The starting design is an antibody Fv with no well-defined position on its target, the protein with UniProt accession Q9YH85. All complexes described here are computed models, and all binding outcomes are predicted from them rather than measured.

Target sequence: ASCIVSGYGHYLTFDGFSFDFQSSCALVLCTTIHGACERSDTFPTFTVTVTAKNEDRDTSLACVVKQVEVEVFNYYIVIHRAYKYTVMINNERLYLPLKLGQGKVNIFAFGFHIVVETDFGLKVVYDWKTFLSVTIPRSFQNLTYGLCGRYNGNPDDDLVAAGGTPRFGVTDFVQSWAKRDTFCR

Starting design: VH: QVQLVQSGAEVKKPGSSVKVSCKASGGTFSSYFMSWVRQAPGQGLEWIGGIIPSFGYANYNAKFQGRVTITVDKSTTTAYMELSSLRSEDTAVYFCARESGKSYSYGMDVWGQGTTVTVSS VL: DIQMTQSPSSLSASVGDRVTITCKASQSIDSYLNWYQQKPGKAPKFLIYAASSLQSGVPDRFSGSGSGTDFTLTISSLQPEDFATYFCQQHYDSPYTFGQGTKLEIK

The predicted pose of the binder on its target:
Amino acid sequence: ASCIVSGYGHYLTFDGFSFDFQSSCALVLCTTIHGACERSDTFPTFTVTVTAKNEDRDTSLACVVKQVEVEVFNYYIVIHRAYKYTVMINNERLYLPLKLGQGKVNIFAFGFHIVVETDFGLKVVYDWKTFLSVTIPRSFQNLTYGLCGRYNGNPDDDLVAAGGTPRFGVTDFVQSWAKRDTFCR
Amino acid sequence: QVQLVQSGAEVKKPGSSVKVSCKASGGTFSSYFMSWVRQAPGQGLEWIGGIIPSFGYANYNAKFQGRVTITVDKSTTTAYMELSSLRSEDTAVYFCARESGKSYSYGMDVWGQGTTVTVSS
Amino acid sequence: DIQMTQSPSSLSASVGDRVTITCKASQSIDSYLNWYQQKPGKAPKFLIYAASSLQSGVPDRFSGSGSGTDFTLTISSLQPEDFATYFCQQHYDSPYTFGQGTKLEIK
Repeated sequence: ASCIVSGYGHYLTFDGFSFDFQSSCALVLCTTIHGACERSDTFPTFTVTVTAKNEDRDTSLACVVKQVEVEVFNYYIVIHRAYKYTVMINNERLYLPLKLGQGKVNIFAFGFHIVVETDFGLKVVYDWKTFLSVTIPRSFQNLTYGLCGRYNGNPDDDLVAAGGTPRFGVTDFVQSWAKRDTFCR
Repeated sequence: QVQLVQSGAEVKKPGSSVKVSCKASGGTFSSYFMSWVRQAPGQGLEWIGGIIPSFGYANYNAKFQGRVTITVDKSTTTAYMELSSLRSEDTAVYFCARESGKSYSYGMDVWGQGTTVTVSS
Repeated sequence: DIQMTQSPSSLSASVGDRVTITCKASQSIDSYLNWYQQKPGKAPKFLIYAASSLQSGVPDRFSGSGSGTDFTLTISSLQPEDFATYFCQQHYDSPYTFGQGTKLEIK
């Protein structure tokens, strides 16, 4: 299944629920890590985070995807639109293509996109501008949280906040998945 | 060896639609970036759009906005381009081309033979 | 869109000549510039990527250079089979755009 972020702050969850929200916060799209004690010794853990920005009021684009972060295995991968065809991995900037951990993570250019693939089937595709896709295999059903929802075939329960409780509104839901910083709204 | 084989020539009336196919063989179709490029008689090359088959989202040149649809059928390893509301200036040879995401050579390294579409009143 | 301008639009040269074709981008594209060769009635053939890297199977008489906005394709000793039209293409940003082409005639 795929979760999509597109221009103007449009989100489509794994279960087909769509919503619009504009935020400059770093937002957790998809994570297998939920709660202080959550960990897995039996399946891979990951987190995908998106940061959007309302740039350049002189353009028709109101919202761009500025940055994508992928945390997986021992890698912290940062993809920033200002540095096309490079990524930061554990605070070191590297040029594509990259093969990490003997193929556990592959990062490469593909058309005008960057692709992050893992050996367990996580796939992140970003066009350096307004489009971001996160794809996960069926084995992660009911194992994911975040703005991409629960991946349980039911779009009606995708609005689960970071604290594990359902929310009635998109604003509360999105804000619950924001990574805190002092200047984010 | 990767090969792209396109459907045959088409003659169309203005206002109609055309759908061109591009069948891939000899590689991992789901991992390609499949582009469509056209060339009007005596003219240069113009990129129409492209698609990555594994996630099915197409990107389009804004010049063709609203008139073009690019799709794939992964089971037959075939890409399609449908252009609607045809005009005489759409008369061209239409090529499909692939870019392999698993090599250092970032470009359209395999091309179909081309499909001639003639739009005449 | 990034506009690509080639010059000349056509040229005639003799076998053994050195020929040079230029391509100018309307903004910096770093080194994300490809060259293609197209013979009459055929699909384009991928020659050079990343401004200067030869695709496998391309003769070493072909070379490319440049970065930023100004790029050059050179054929060091022209052969009869090099009669073709040559296109540059930026591979930096969507939509991909091509130069208008340079027709090389052997005489």

Binder residues are marked HC or LC for the heavy or light chain, and unmarked residues belong to the target. Numbering is sequential along each chain. Each candidate is made from, and compared with, the best design so far, called the parent.

## Candidate 1

The HC S31V/LC Y32F variant is predicted to lose affinity. Each change removes a hydroxyl from the first complementarity-determining region (CDR) of its chain. Neither parent nor candidate settles into a reliable position, so contacts cannot explain the loss, and the starting design stays.

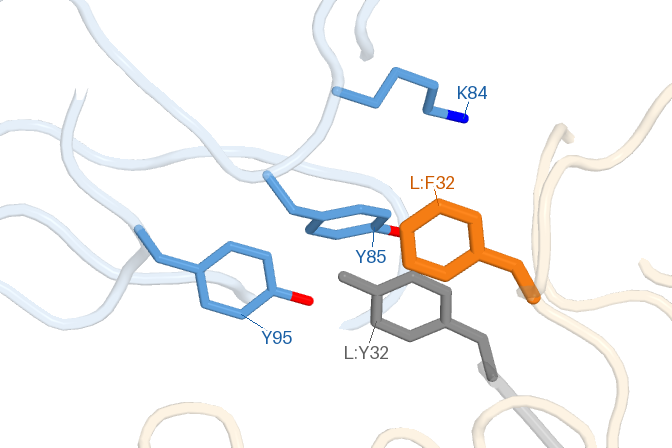
LC Y32F near target Lys84, Tyr85 and Tyr95, with the old side chain gray, the new one orange and target residues blue. Each close-up shows one of several predicted models, with close polar atoms joined by dashes; the description keeps to bonds found in a majority of the models.

## Candidate 2

In a word, the prediction for HC K102R with LC L33V/N34A/H91S/S94E is better. A defined interface appears: HC Arg102 in CDR-H3 forms a salt bridge with Glu117, while in CDR-L3, LC Ser91 makes a backbone hydrogen bond to Tyr85 and LC Glu94 rests against Phe112. LC Val33 and LC Ala34 make no lasting target contact. No single change can be credited, and all five are carried forward.

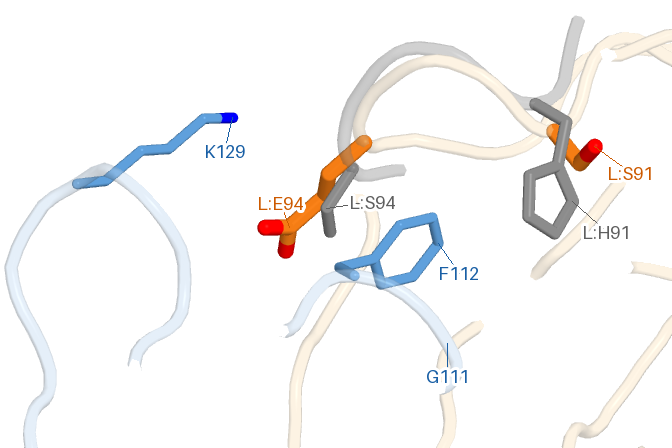
LC H91S/S94E with target Gly111, Phe112 and Lys129.

## Candidate 3

The modelled complex bearing HC I52Y/R102K and LC E94S is probably looser than the parent's. In CDR-H2, HC Tyr52 keeps the isoleucine's packing against Phe110 and His113 and adds hydrogen bonds to both, and LC Ser94 still meets Phe112. However, HC Lys102 fails to hold Glu117, and LC Ser91 loses its bond to Tyr85. Arginine's longer, forked side chain may reach the carboxylate more easily than lysine does. The parent stays.

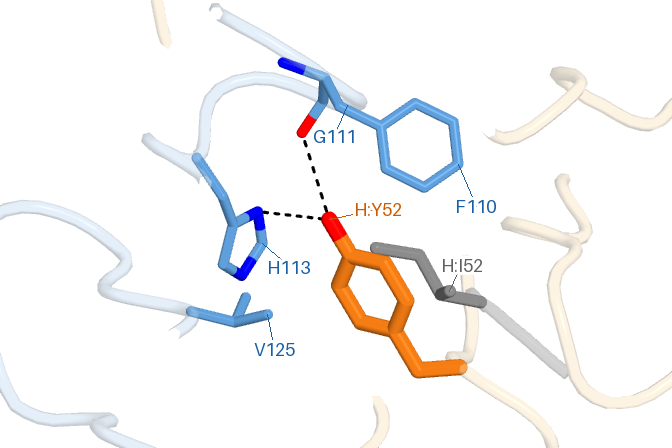
HC I52Y with target Phe110, Gly111, His113 and Val125.

## Candidate 4

The binder is altered by HC Y57I/LC Y32A, and its predicted grip is greatly loosened. In the parent, HC Tyr57 lies against His113 and Phe131, and LC Tyr32 against Tyr85. Without these rings the Fv has no dependable placement, suggesting that at least one is an anchor that a smaller aliphatic group cannot replace. Both tyrosines are retained.

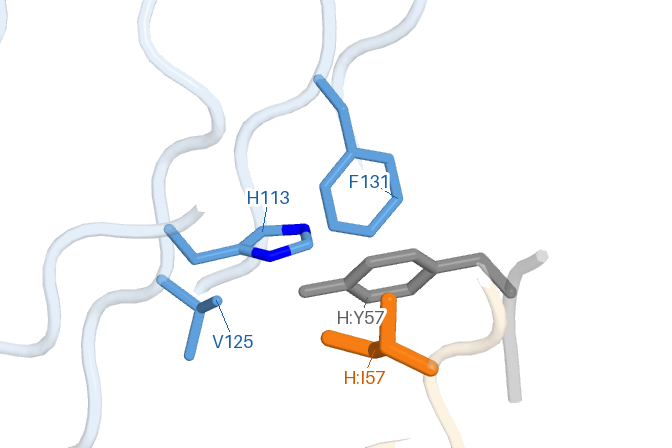
HC Y57I with target His113, Val125 and Phe131.

## Candidate 5

Versus the parent, HC Y106W is expected to be the weaker binder. HC Tyr106 in CDR-H3 sits against Ala109, whereas with tryptophan the whole binding position becomes uncertain. The larger indole may not fit between loop and target, and it is discarded.

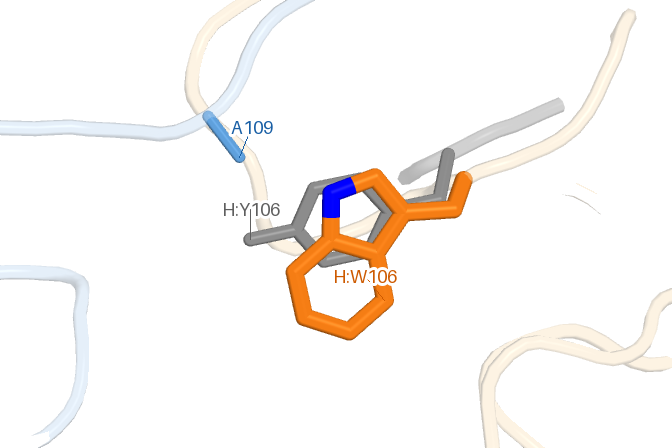
HC Y106W beside target Ala109.

## Candidate 6

The predicted effect of HC S100P/S105P with LC E94N on affinity is strongly beneficial. HC Pro100 gives up the serine's faint contact with Phe110, HC Pro105 newly meets Tyr85, and LC Asn94 remains against Phe112. Elsewhere, HC Phe55 gains packing with Phe110 and Val115, and HC Arg102 with Phe108. Contacts of HC Tyr104 with Pro97, HC Tyr106 with Ala109 and LC Ser91 with Tyr85 are lost.

Proline restricts the backbone and may hold CDR-H3 in a shape suited to this hydrophobic face, although the changes are not tested separately. All three enter the parent.

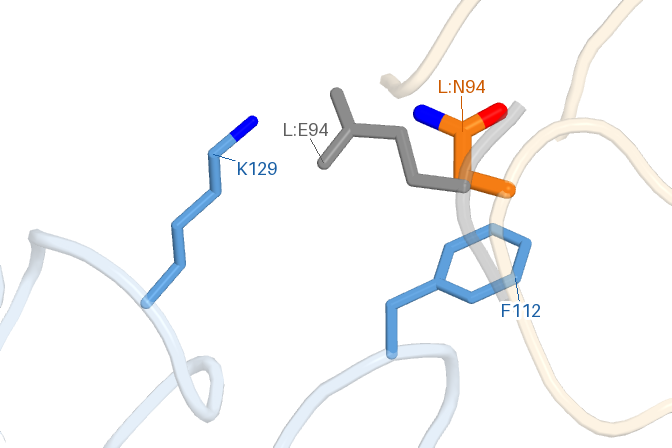
LC E94N with target Phe112 and Lys129.

## Candidate 7

The HC G27Y/S54E/G107Y variant is expected to lose affinity. Where serine only grazes Phe110, HC Glu54 pairs with Lys123 but also approaches the like charge of Glu117. Neither new tyrosine engages the target. HC Tyr106 replaces HC Pro105 against Tyr85, HC Ser103 loses its backbone bond to Ala109, and HC Phe55 leaves Phe110. Bulk in place of HC Gly107 may distort CDR-H3, and the parent stands.

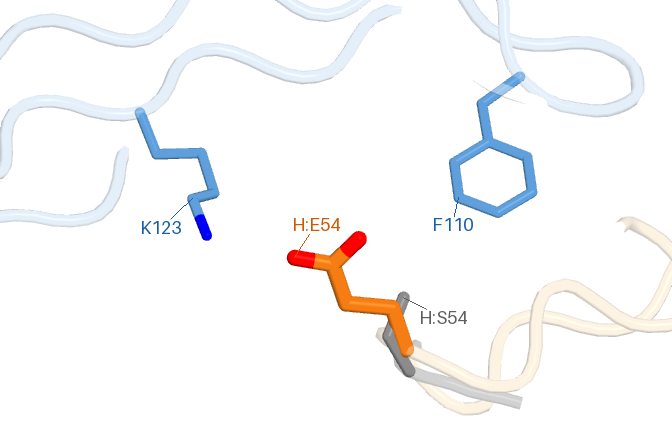
HC S54E with target Phe110 and Lys123.

## Candidate 8

The computed verdict on HC G27Y/S54E/F55W is neutral. HC Tyr27 stays off the interface, and HC Glu54 nears Glu117 without a compensating salt bridge. HC Trp55 keeps the phenylalanine's contacts with Phe110 and Val115 but not those with Lys123 and Val125. Either aromatic ring seems acceptable on this patch, and nothing is carried forward.

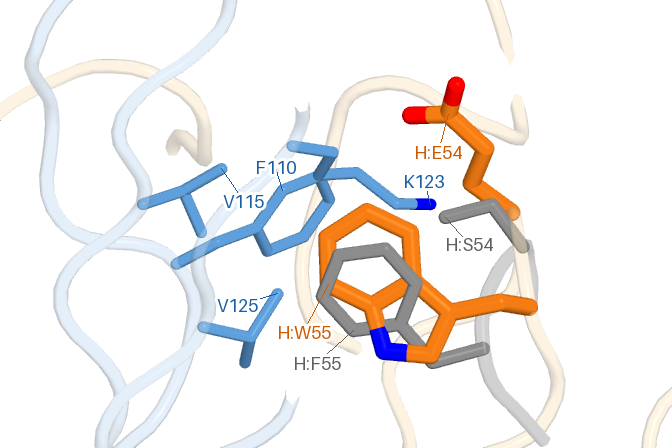
HC S54E/F55W with target Phe110, Val115, Lys123 and Val125.

## Candidate 9

The complex bearing HC I52M/Y57D/S103W is predicted to be far looser than the parent's. HC Met52 keeps the isoleucine's contacts and adds Val125. HC Asp57 still touches Phe131 and hydrogen bonds to His113, but loses Val125 and lies near the negative Asp127. HC Trp103 trades its backbone bond to Ala109 for packing against Pro97.

The Fv shifts, and despite some new contacts, HC Arg102 also loses its bond to Ala109 and HC Phe55 leaves Phe110 and Val115. Charge repulsion and disrupted backbone pairing are both plausible causes. The parent is kept.

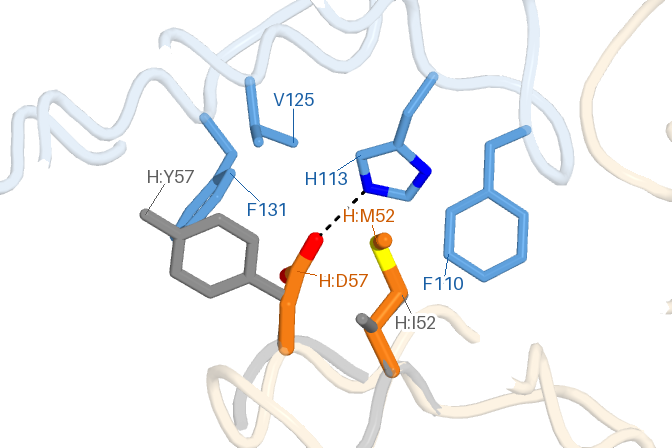
HC I52M/Y57D with target Phe110, His113, Val125 and Phe131, the old binder superimposed on the new pose.

## Candidate 10

Against the parent, HC F55W/G101Y/P105F is modelled as a roughly equal binder. HC Tyr101 packs against Phe108 and Phe110 and hydrogen bonds to Glu117, where glycine hardly reaches the target. HC Trp55 exchanges Lys123 for His113, and HC Phe105 loses the proline's contact with Tyr85. As the Fv shifts, backbone bonds from HC Arg102 and HC Ser103 to Ala109, and from LC Tyr92 to Lys84, disappear. The new contacts apparently only offset these losses, and the parent remains.

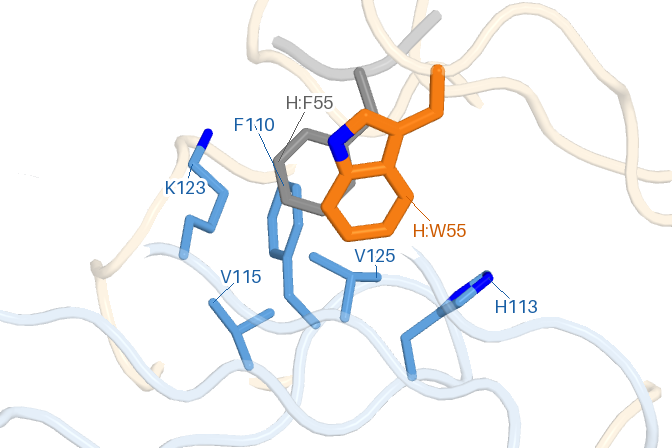
HC F55W with target Phe110, His113, Val115, Lys123 and Val125.

## Candidate 11

The HC G27Y/S54E/S103V variant is predicted to gain slightly in affinity. HC Glu54 bridges to Lys123 while lying near Glu117, HC Tyr27 makes no stable contact, and HC Phe55 loses Phe110. HC Val103 preserves the serine's backbone bond to Ala109. Valine favors an extended backbone, which may suit pairing with this target strand, but its contribution is not isolated. The candidate becomes the parent.

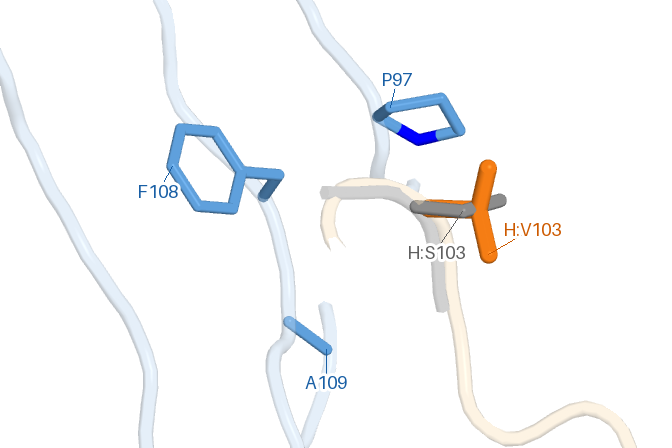
HC S103V with target Pro97, Phe108 and Ala109.

## Candidate 12

HC V103T/LC S91L is best summed up as neutral for predicted binding. HC Thr103, similar in shape to valine, keeps the backbone bond to Ala109, and LC Leu91 only brushes Tyr85, as the serine does. Neither change is adopted.

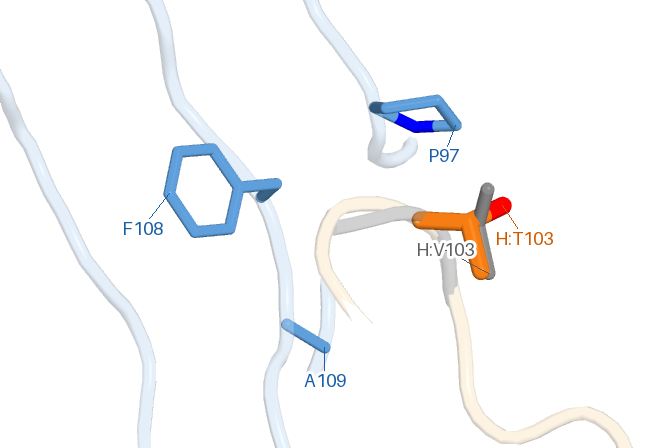
HC V103T with target Pro97, Phe108 and Ala109.

## Candidate 13

The modelled complex bearing HC S31D/V103S is about as tight as the parent's. HC Asp31, like the serine before it, scarcely reaches Phe110, and HC Ser103 maintains the bond to Ala109. That bond uses only main-chain atoms, which may explain why serine, threonine and valine all serve. The parent is unchanged.

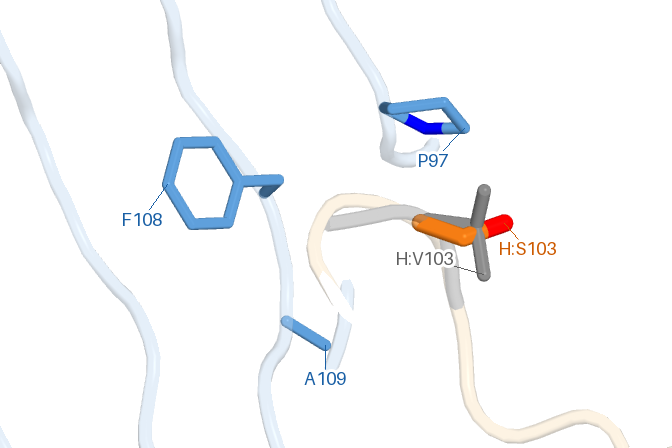
HC V103S with target Pro97, Phe108 and Ala109.

## Candidate 14

Altering the binder by HC S31D/V103S/Y104W loosens its predicted grip. The first two changes behave as in the previous candidate, which points to the tryptophan. HC Tyr104 lightly touches Leu96, Pro97 and Ala109, whereas HC Trp104 presses on Pro97. The contacts alone do not explain the loss, though the larger ring may fit less comfortably. The parent is retained.

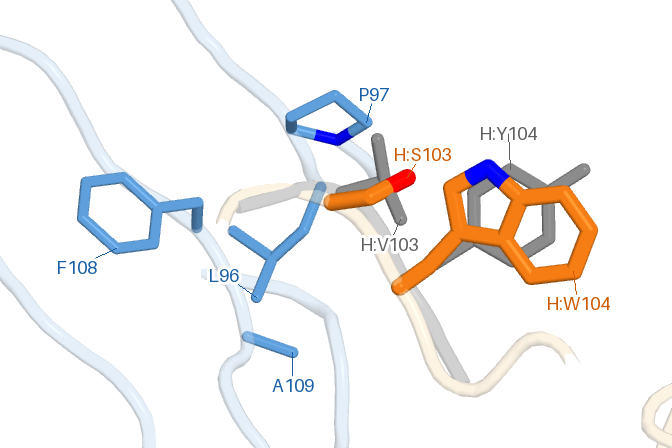
HC V103S/Y104W with target Leu96, Pro97, Phe108 and Ala109.

## The resulting design

Candidate 11 is the best overall, combining HC G27Y/S54E/S100P/K102R/S103V/S105P with LC L33V/N34A/H91S/S94N. It is predicted to bind far better than the starting design, with moderate confidence in the modelled interface.

Final design: VH: QVQLVQSGAEVKKPGSSVKVSCKASGYTFSSYFMSWVRQAPGQGLEWIGGIIPEFGYANYNAKFQGRVTITVDKSTTTAYMELSSLRSEDTAVYFCAREPGRVYPYGMDVWGQGTTVTVSS VL: DIQMTQSPSSLSASVGDRVTITCKASQSIDSYVAWYQQKPGKAPKFLIYAASSLQSGVPDRFSGSGSGTDFTLTISSLQPEDFATYFCQQSYDNPYTFGQGTKLEIK

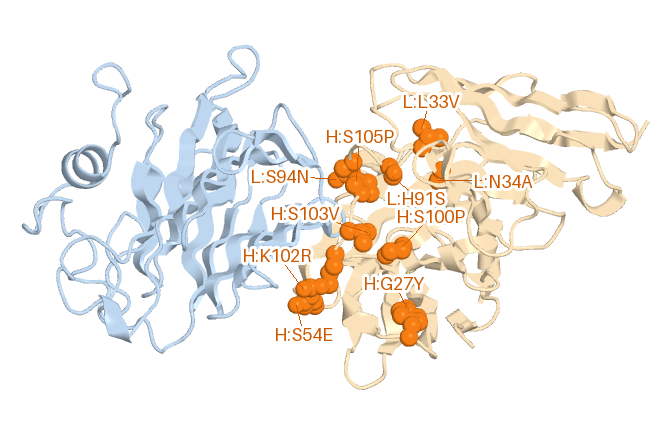
The whole final complex, with the target pale blue, the binder pale orange and side chains that differ from the start as orange spheres.

The predictions favor a binder that covers the target's exposed hydrophobic strands and adjoining loops, largely with aromatic side chains. HC Phe33 and HC Ile52 meet Phe110, an aromatic ring at HC 55 covers Val115, and HC Tyr57 spans His113, Val125 and Phe131. Phe112 is surrounded by HC Phe33, HC Trp47, HC Asn59, LC Asn94 and LC Tyr96, while LC Tyr32, LC Tyr92 and HC Pro105 gather around Tyr85.

In CDR-H3, the favored arrangement has arginine at HC 102 to reach Glu117, a small residue at HC 103 whose backbone pairs with Ala109, and prolines at HC 100 and HC 105. Acidic HC Glu54 and LC Asp93 complement Lys123 and Lys84, although neither is shown to help alone. The predictions disfavor tryptophan at HC 104 or HC 106. On the weaker evidence of combined changes, they also argue against bulk at HC 103 or HC 107, replacing HC Tyr57 or LC Tyr32, and placing a negative charge beside Asp127.